# A helical minibinder against a Pasteurellaceae tape measure protein

The surface covered by the binder was largely helical and hydrophobic, rich in phenylalanine, leucine and isoleucine, with loops and a few charged side chains among them. It belonged to a tape measure protein from Pasteurellaceae, of which the sequence here may be a single domain. The binder, 84 residues long, met it with two helices. All structures and outcomes below were predicted by a model and have not been verified by experiment.

Target sequence: LTFTETINKAMAVGGVKPQEQASALLQLSQALGSGKLQGDEFRSISEAAPIILDTLSEYMGKSRDEVRKLASEGKLTADLLFNAFNGSSAKITEKFNQMPLTFGGAMQQLQNATLKFIGDLD

Starting binder: SSEEELEEIEELIEKLEEEMAEIKELTDQVMELLVEEAEEAGDEDMLELAQEIMQIQMVIEAILEYKFRQKVEELEEAIEELEN

A model of the two together, with the target as the first chain:
Amino acid sequence: LTFTETINKAMAVGGVKPQEQASALLQLSQALGSGKLQGDEFRSISEAAPIILDTLSEYMGKSRDEVRKLASEGKLTADLLFNAFNGSSAKITEKFNQMPLTFGGAMQQLQNATLKFIGDLD
Amino acid sequence: SSEEELEEIEELIEKLEEEMAEIKELTDQVMELLVEEAEEAGDEDMLELAQEIMQIQMVIEAILEYKFRQKVEELEEAIEELEN
Repeated sequence: LTFTETINKAMAVGGVKPQEQASALLQLSQALGSGKLQGDEFRSISEAAPIILDTLSEYMGKSRDEVRKLASEGKLTADLLFNAFNGSSAKITEKFNQMPLTFGGAMQQLQNATLKFIGDLD
Repeated sequence: SSEEELEEIEELIEKLEEEMAEIKELTDQVMELLVEEAEEAGDEDMLELAQEIMQIQMVIEAILEYKFRQKVEELEEAIEELEN
């Protein structure tokens, strides 16, 4: 599945503002790919997808306004974003103790592949 | 030697391409299982958790794709320097 198909599947399951959040996550992917993640693009993306500010705020121990300021200063690096979201993923995945064994196995394989990739980047 | 350095860089690019492709496949598998769980959830807490994981994993994949492209660009510049 492409990133776009993944977002469409997320919208199919419903939830709070799934269409706006999916669109913002697509914009995030495009901004990261173009090297333009700061200023007006970050503000627009974070307003449409609160999970971005909430995740960064929790990870950094800073208020949402402080995170917005760091974004405007160009200080939100890809490494920072990865560490914040990967850590949040691990915490939430632990809450899925009741998930089928196939999910736990697939998630473990994804986490293993992610760590290998990050290590091979260095 | 310059020839050995070029081979090492090309092998790294190929390895990173394969790893990124595997991550995309595994992400798709995880998303399919999450969609299935969210559709079957009779528990609103489990639905919210599934949706949250889906959003987080989409952000992670976007970040990894970015890191992949940055590294490949860096390696391609190194190839150009060795060839000139």

Each variant carried substitutions in the binder and was compared with the reference, the best design up to that point, which at first was the starting binder.

## 1. I56->F

I56->F left computed binding about the same. The isoleucine, on the second helix, lay against target I51, F85, S88 and S89. Phenylalanine kept these partners and reached I92, so the site apparently accepted a ring without rewarding it.

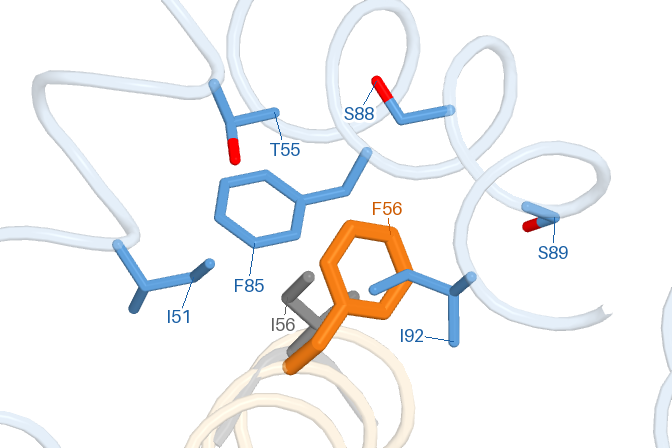
I56->F near target I51, F85 and I92, with the old side chain gray, the new one orange and target residues blue. In every panel, a dashed line is a polar contact in that particular model; a bond that most other predictions lack is treated as absent in the text.

## 2. I63->N + L64->A

With I63->N + L64->A, predicted affinity decreased. On the second helix, I63 had touched target L81 and F82, and L64 had touched F82, T114, F117 and I118. Asparagine retained only F82, and alanine only F117. Poorer hydrophobic packing was the likely cause, though the loss could not be assigned to either substitution alone.

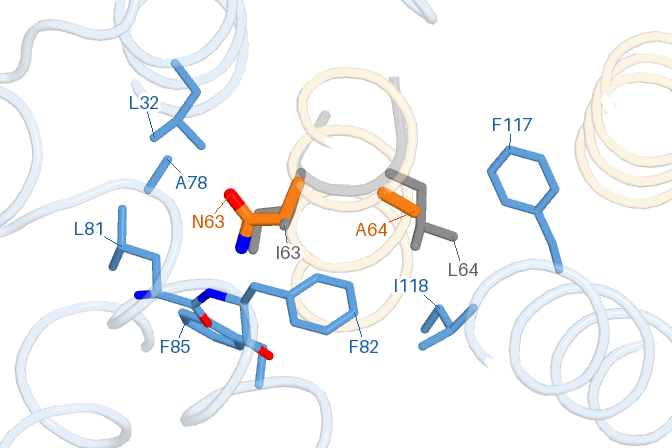
I63->N + L64->A among target L81, F82, F117 and I118.

## 3. E37->S

E37->S scored level with the reference. Glutamate and serine at this first-helix position both rested against target M99 in a loop, which suggested that the negative charge contributed little.

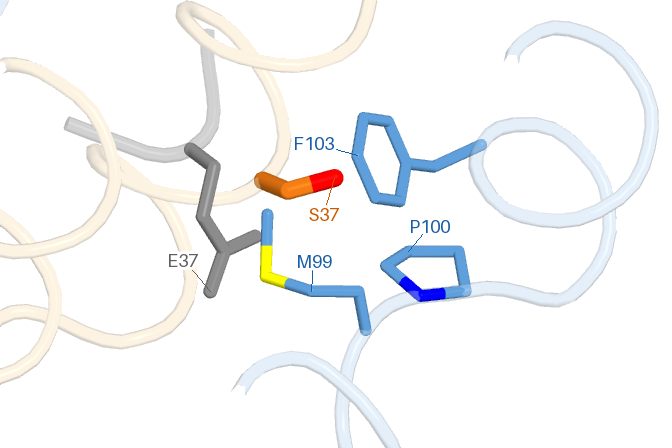
E37->S beside target M99, P100 and F103.

## 4. I60->H

The predicted effect of I60->H was neutral. Histidine gave up the isoleucine's contacts with target F82 and F85 and touched T114 instead, while binder I53 and V59 picked up hydrophobic partners. Those gains may have offset the loss.

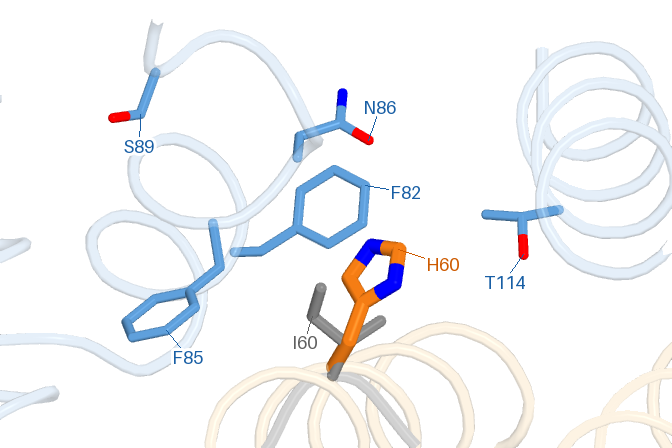
I60->H near target F82, F85 and T114.

## 5. E37->S + Q57->W

Computed binding hardly moved with E37->S + Q57->W. The serine only grazed the target. On the second helix, tryptophan preserved the glutamine's hydrogen bond to target S89 and its contact with M107, and added L110, Q111 and T114. Since E37->S alone had been neutral, this wider coverage seemed to bring no net benefit.

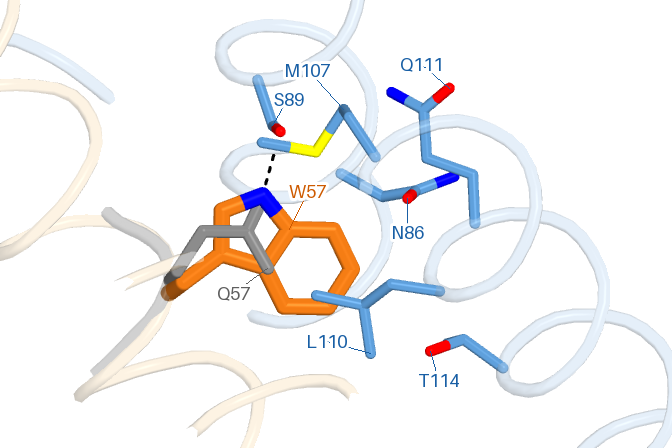
Q57->W near target S89, M107, L110 and T114.

## 6. I53->F

Predicted affinity increased with I53->F, and this variant became the reference. The isoleucine, on the second helix, had sat against target I92 and F96; phenylalanine lay against I92 and M107. The larger ring plausibly filled the hydrophobic space between these two target helices more completely.

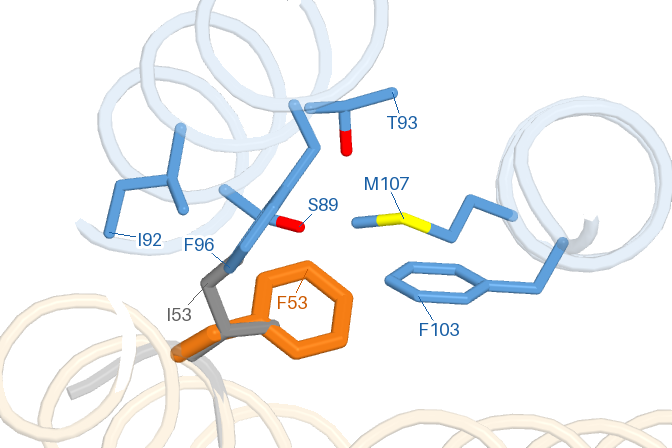
I53->F among target I92, F96 and M107.

## 7. Y66->G

Y66->G was superior by the score and was carried forward. The tyrosine had covered target L32, G33 and A78, whereas glycine scarcely reached the surface. Binder V30 meanwhile gained target F103, and binder E37 shifted from F103 to M99 and P100. Glycine usually destabilizes helices, but removing the ring may have let the binder seat better; the local contacts alone did not explain the gain.

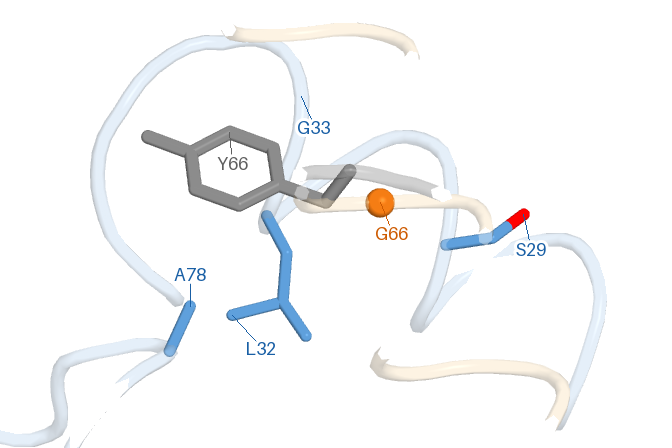
Y66->G opposite target S29, L32, G33 and A78.

## 8. A62->F

A62->F scored below the reference. Alanine, on the second helix, had touched only target L25, and phenylalanine added I7, L26 and S29. Far from this site, however, the contacts gained in the preceding variant disappeared. The ring may have been too large, nudging the binder out of position.

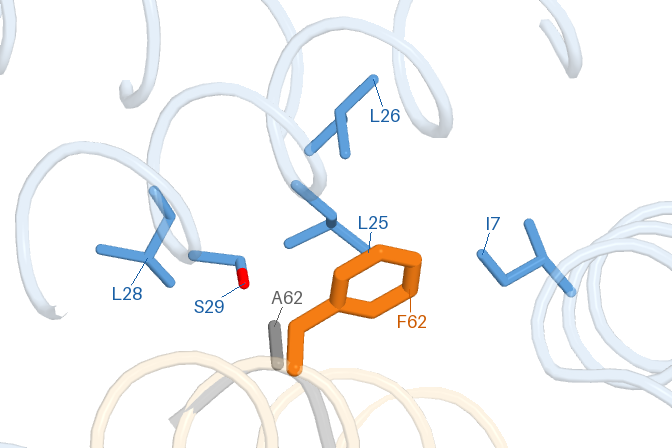
A62->F near target I7, L25, L26 and S29.

## 9. E37->Q + R69->N

Computed binding went up with E37->Q + R69->N, and both substitutions entered the reference. Glutamine traded the glutamate's contacts with target M99 and P100 for L101 and a hydrogen bond to the T102 backbone. On the second helix, arginine had leaned on target Q30, while asparagine merely brushed S29 and G33. A long, neutral hydrogen-bond donor could suit the loop, but neither substitution was tested alone.

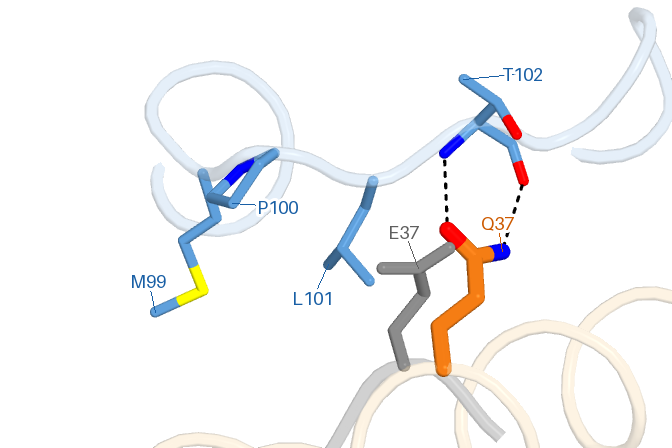
E37->Q along target M99, P100, L101 and T102.

## 10. E73->Y

E73->Y made little difference to predicted affinity. The glutamate, late in the second helix, had only skimmed target G33, and tyrosine found no lasting partner. The position appeared to lie outside the working interface.

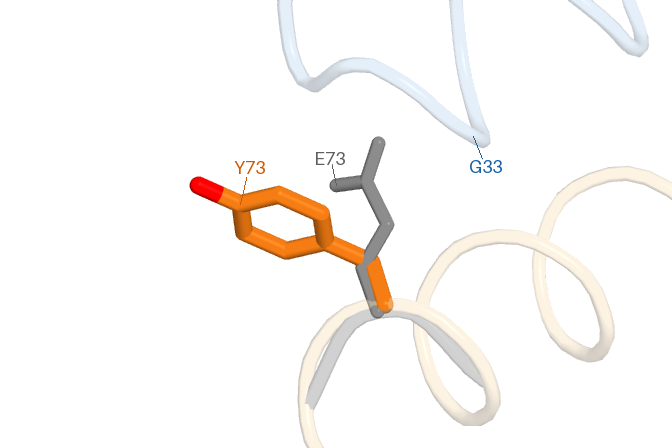
E73->Y with target G33.

## 11. L49->K

The predicted effect of L49->K was negative. Leucine, early in the second helix, had nestled among target I92, K95, F96 and M99; lysine kept only K95 and F96. It probably fitted this mostly nonpolar patch less well, and it also brought a positive charge near target K95.

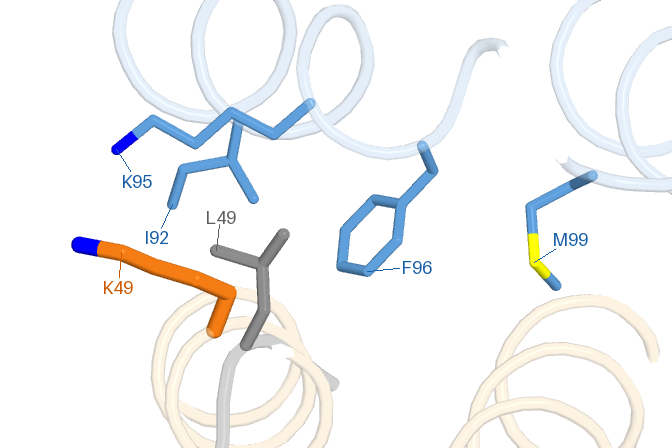
L49->K among target I92, K95, F96 and M99.

## 12. L12->Y + L33->N

L12->Y + L33->N scored about as well as the reference. Both lay on the first helix. Where L12 had hardly met target D120, tyrosine formed hydrogen bonds to the backbone of D120 and L121. Asparagine largely lost the contact of L33 with target F103. The two effects may have cancelled, or both may have been small.

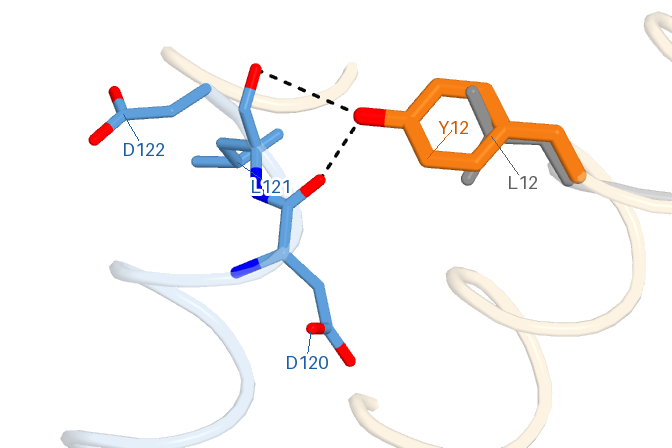
L12->Y near target D120, L121 and D122.

## 13. L33->R

With L33->R, computed binding held steady. Arginine lay against target F103 as leucine had, presumably through its aliphatic stem, and added a hydrogen bond to that residue's backbone. The position thus seemed tolerant of polar side chains.

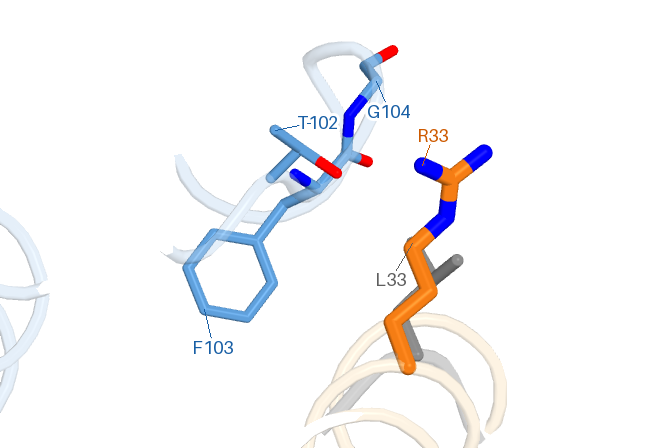
L33->R beside target T102, F103 and G104.

## 14. L34->E + E73->W

L34->E + E73->W was inferior by the score. On the first helix, leucine had contacted target F96, L101 and F103. Glutamate lost L101, and binder V30, L49 and F53 each lost a hydrophobic partner. Tryptophan, like tyrosine before it, made no stable contact. A charge placed among the phenylalanines was the likelier cause, although no variant isolated it.

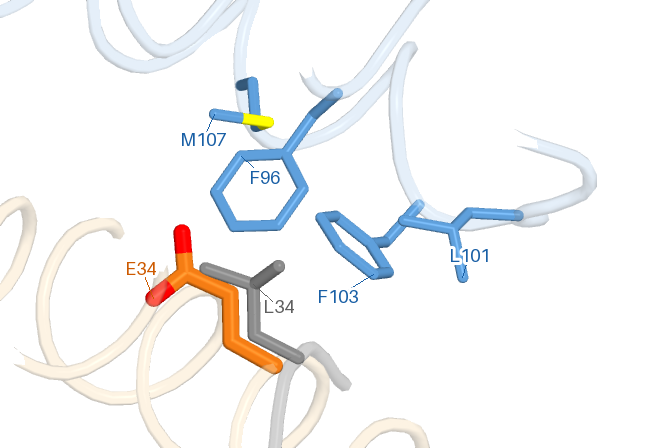
L34->E among target F96, L101, F103 and M107.

## 15. M20->V

Predicted affinity was essentially unchanged by M20->V. Both side chains reached target F117 from the first helix, so a shorter hydrophobic residue appeared sufficient.

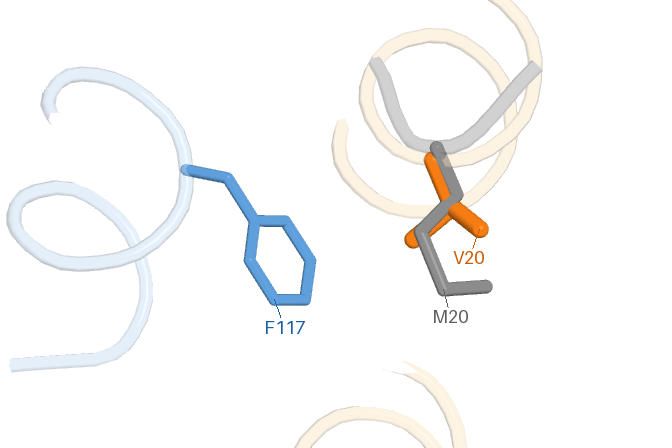
M20->V against target F117.

## 16. E19->S

Computed binding went down with E19->S. The glutamate, on the first helix, had lain along target K116, F117 and D120 and formed a salt bridge with K116. Serine kept only F117. The lost ion pair and packing seemingly outweighed any relief of repulsion from D120.

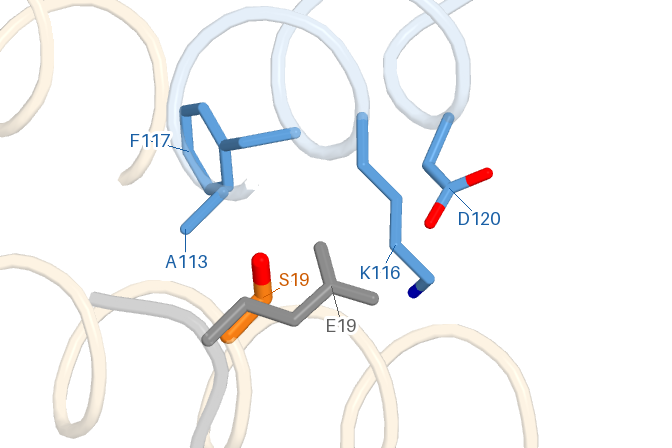
E19->S near target K116, F117 and D120.

## 17. E39->Q

E39->Q had no clear predicted effect. From the first helix, glutamate had only glancing contact with target L1 and T6, and glutamine with L1 and K9. The charge probably mattered little at so marginal a site.

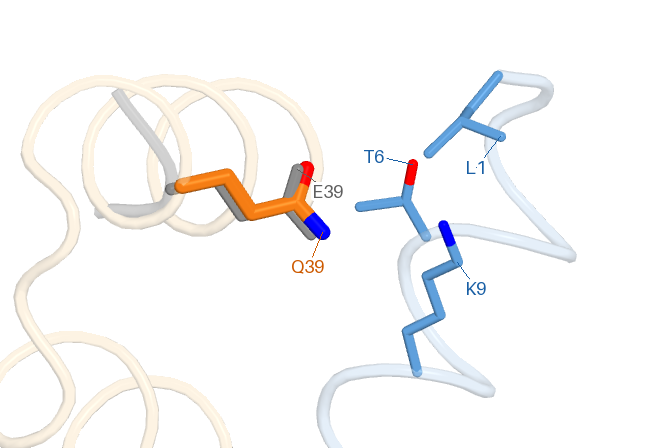
E39->Q near target L1, T6 and K9.

## The resulting design and what the target wanted

The best design was that of variant 9, carrying E37->Q + I53->F + Y66->G + R69->N. It scored far above the starting binder, and its interface was predicted with confidence.

Final binder: SSEEELEEIEELIEKLEEEMAEIKELTDQVMELLVEQAEEAGDEDMLELAQEFMQIQMVIEAILEGKFNQKVEELEEAIEELEN

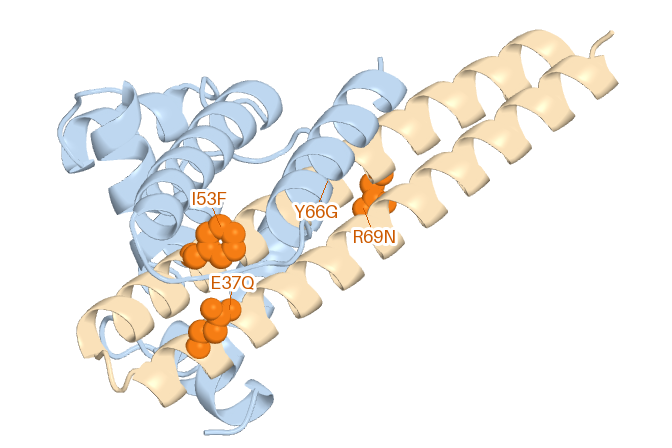
The final complex, with the target pale blue, the binder pale orange and the side chains that differ from the start as orange spheres.

The predictions favored hydrophobic side chains on both binder helices. Binder L34, L49 and F53 gathered around target F96, with the aromatic ring at 53 preferred to isoleucine. Binder I63 and L64 covered the patch around target F82, and L16, M20 and I23 met target F117. Among polar residues, the model favored glutamate at binder 19, opposite target K116, and accepted glutamine at 37 together with asparagine at 69 as an improvement. Binder K15 and K67 formed salt bridges with target D120 and D79, but were never varied.

Small residues were favored at binder 62 and 66, facing the target helix that bore L25 and L32. The changes to avoid, by these predictions, were a bulky ring at either position, lysine at 49, serine at 19, the joint loss of hydrophobic bulk at 63 and 64, and probably an acid at 34. Added contacts at binder 33, 56 and 57 brought no computed gain, so the fit of a side chain appeared to matter more than how much of the target it touched.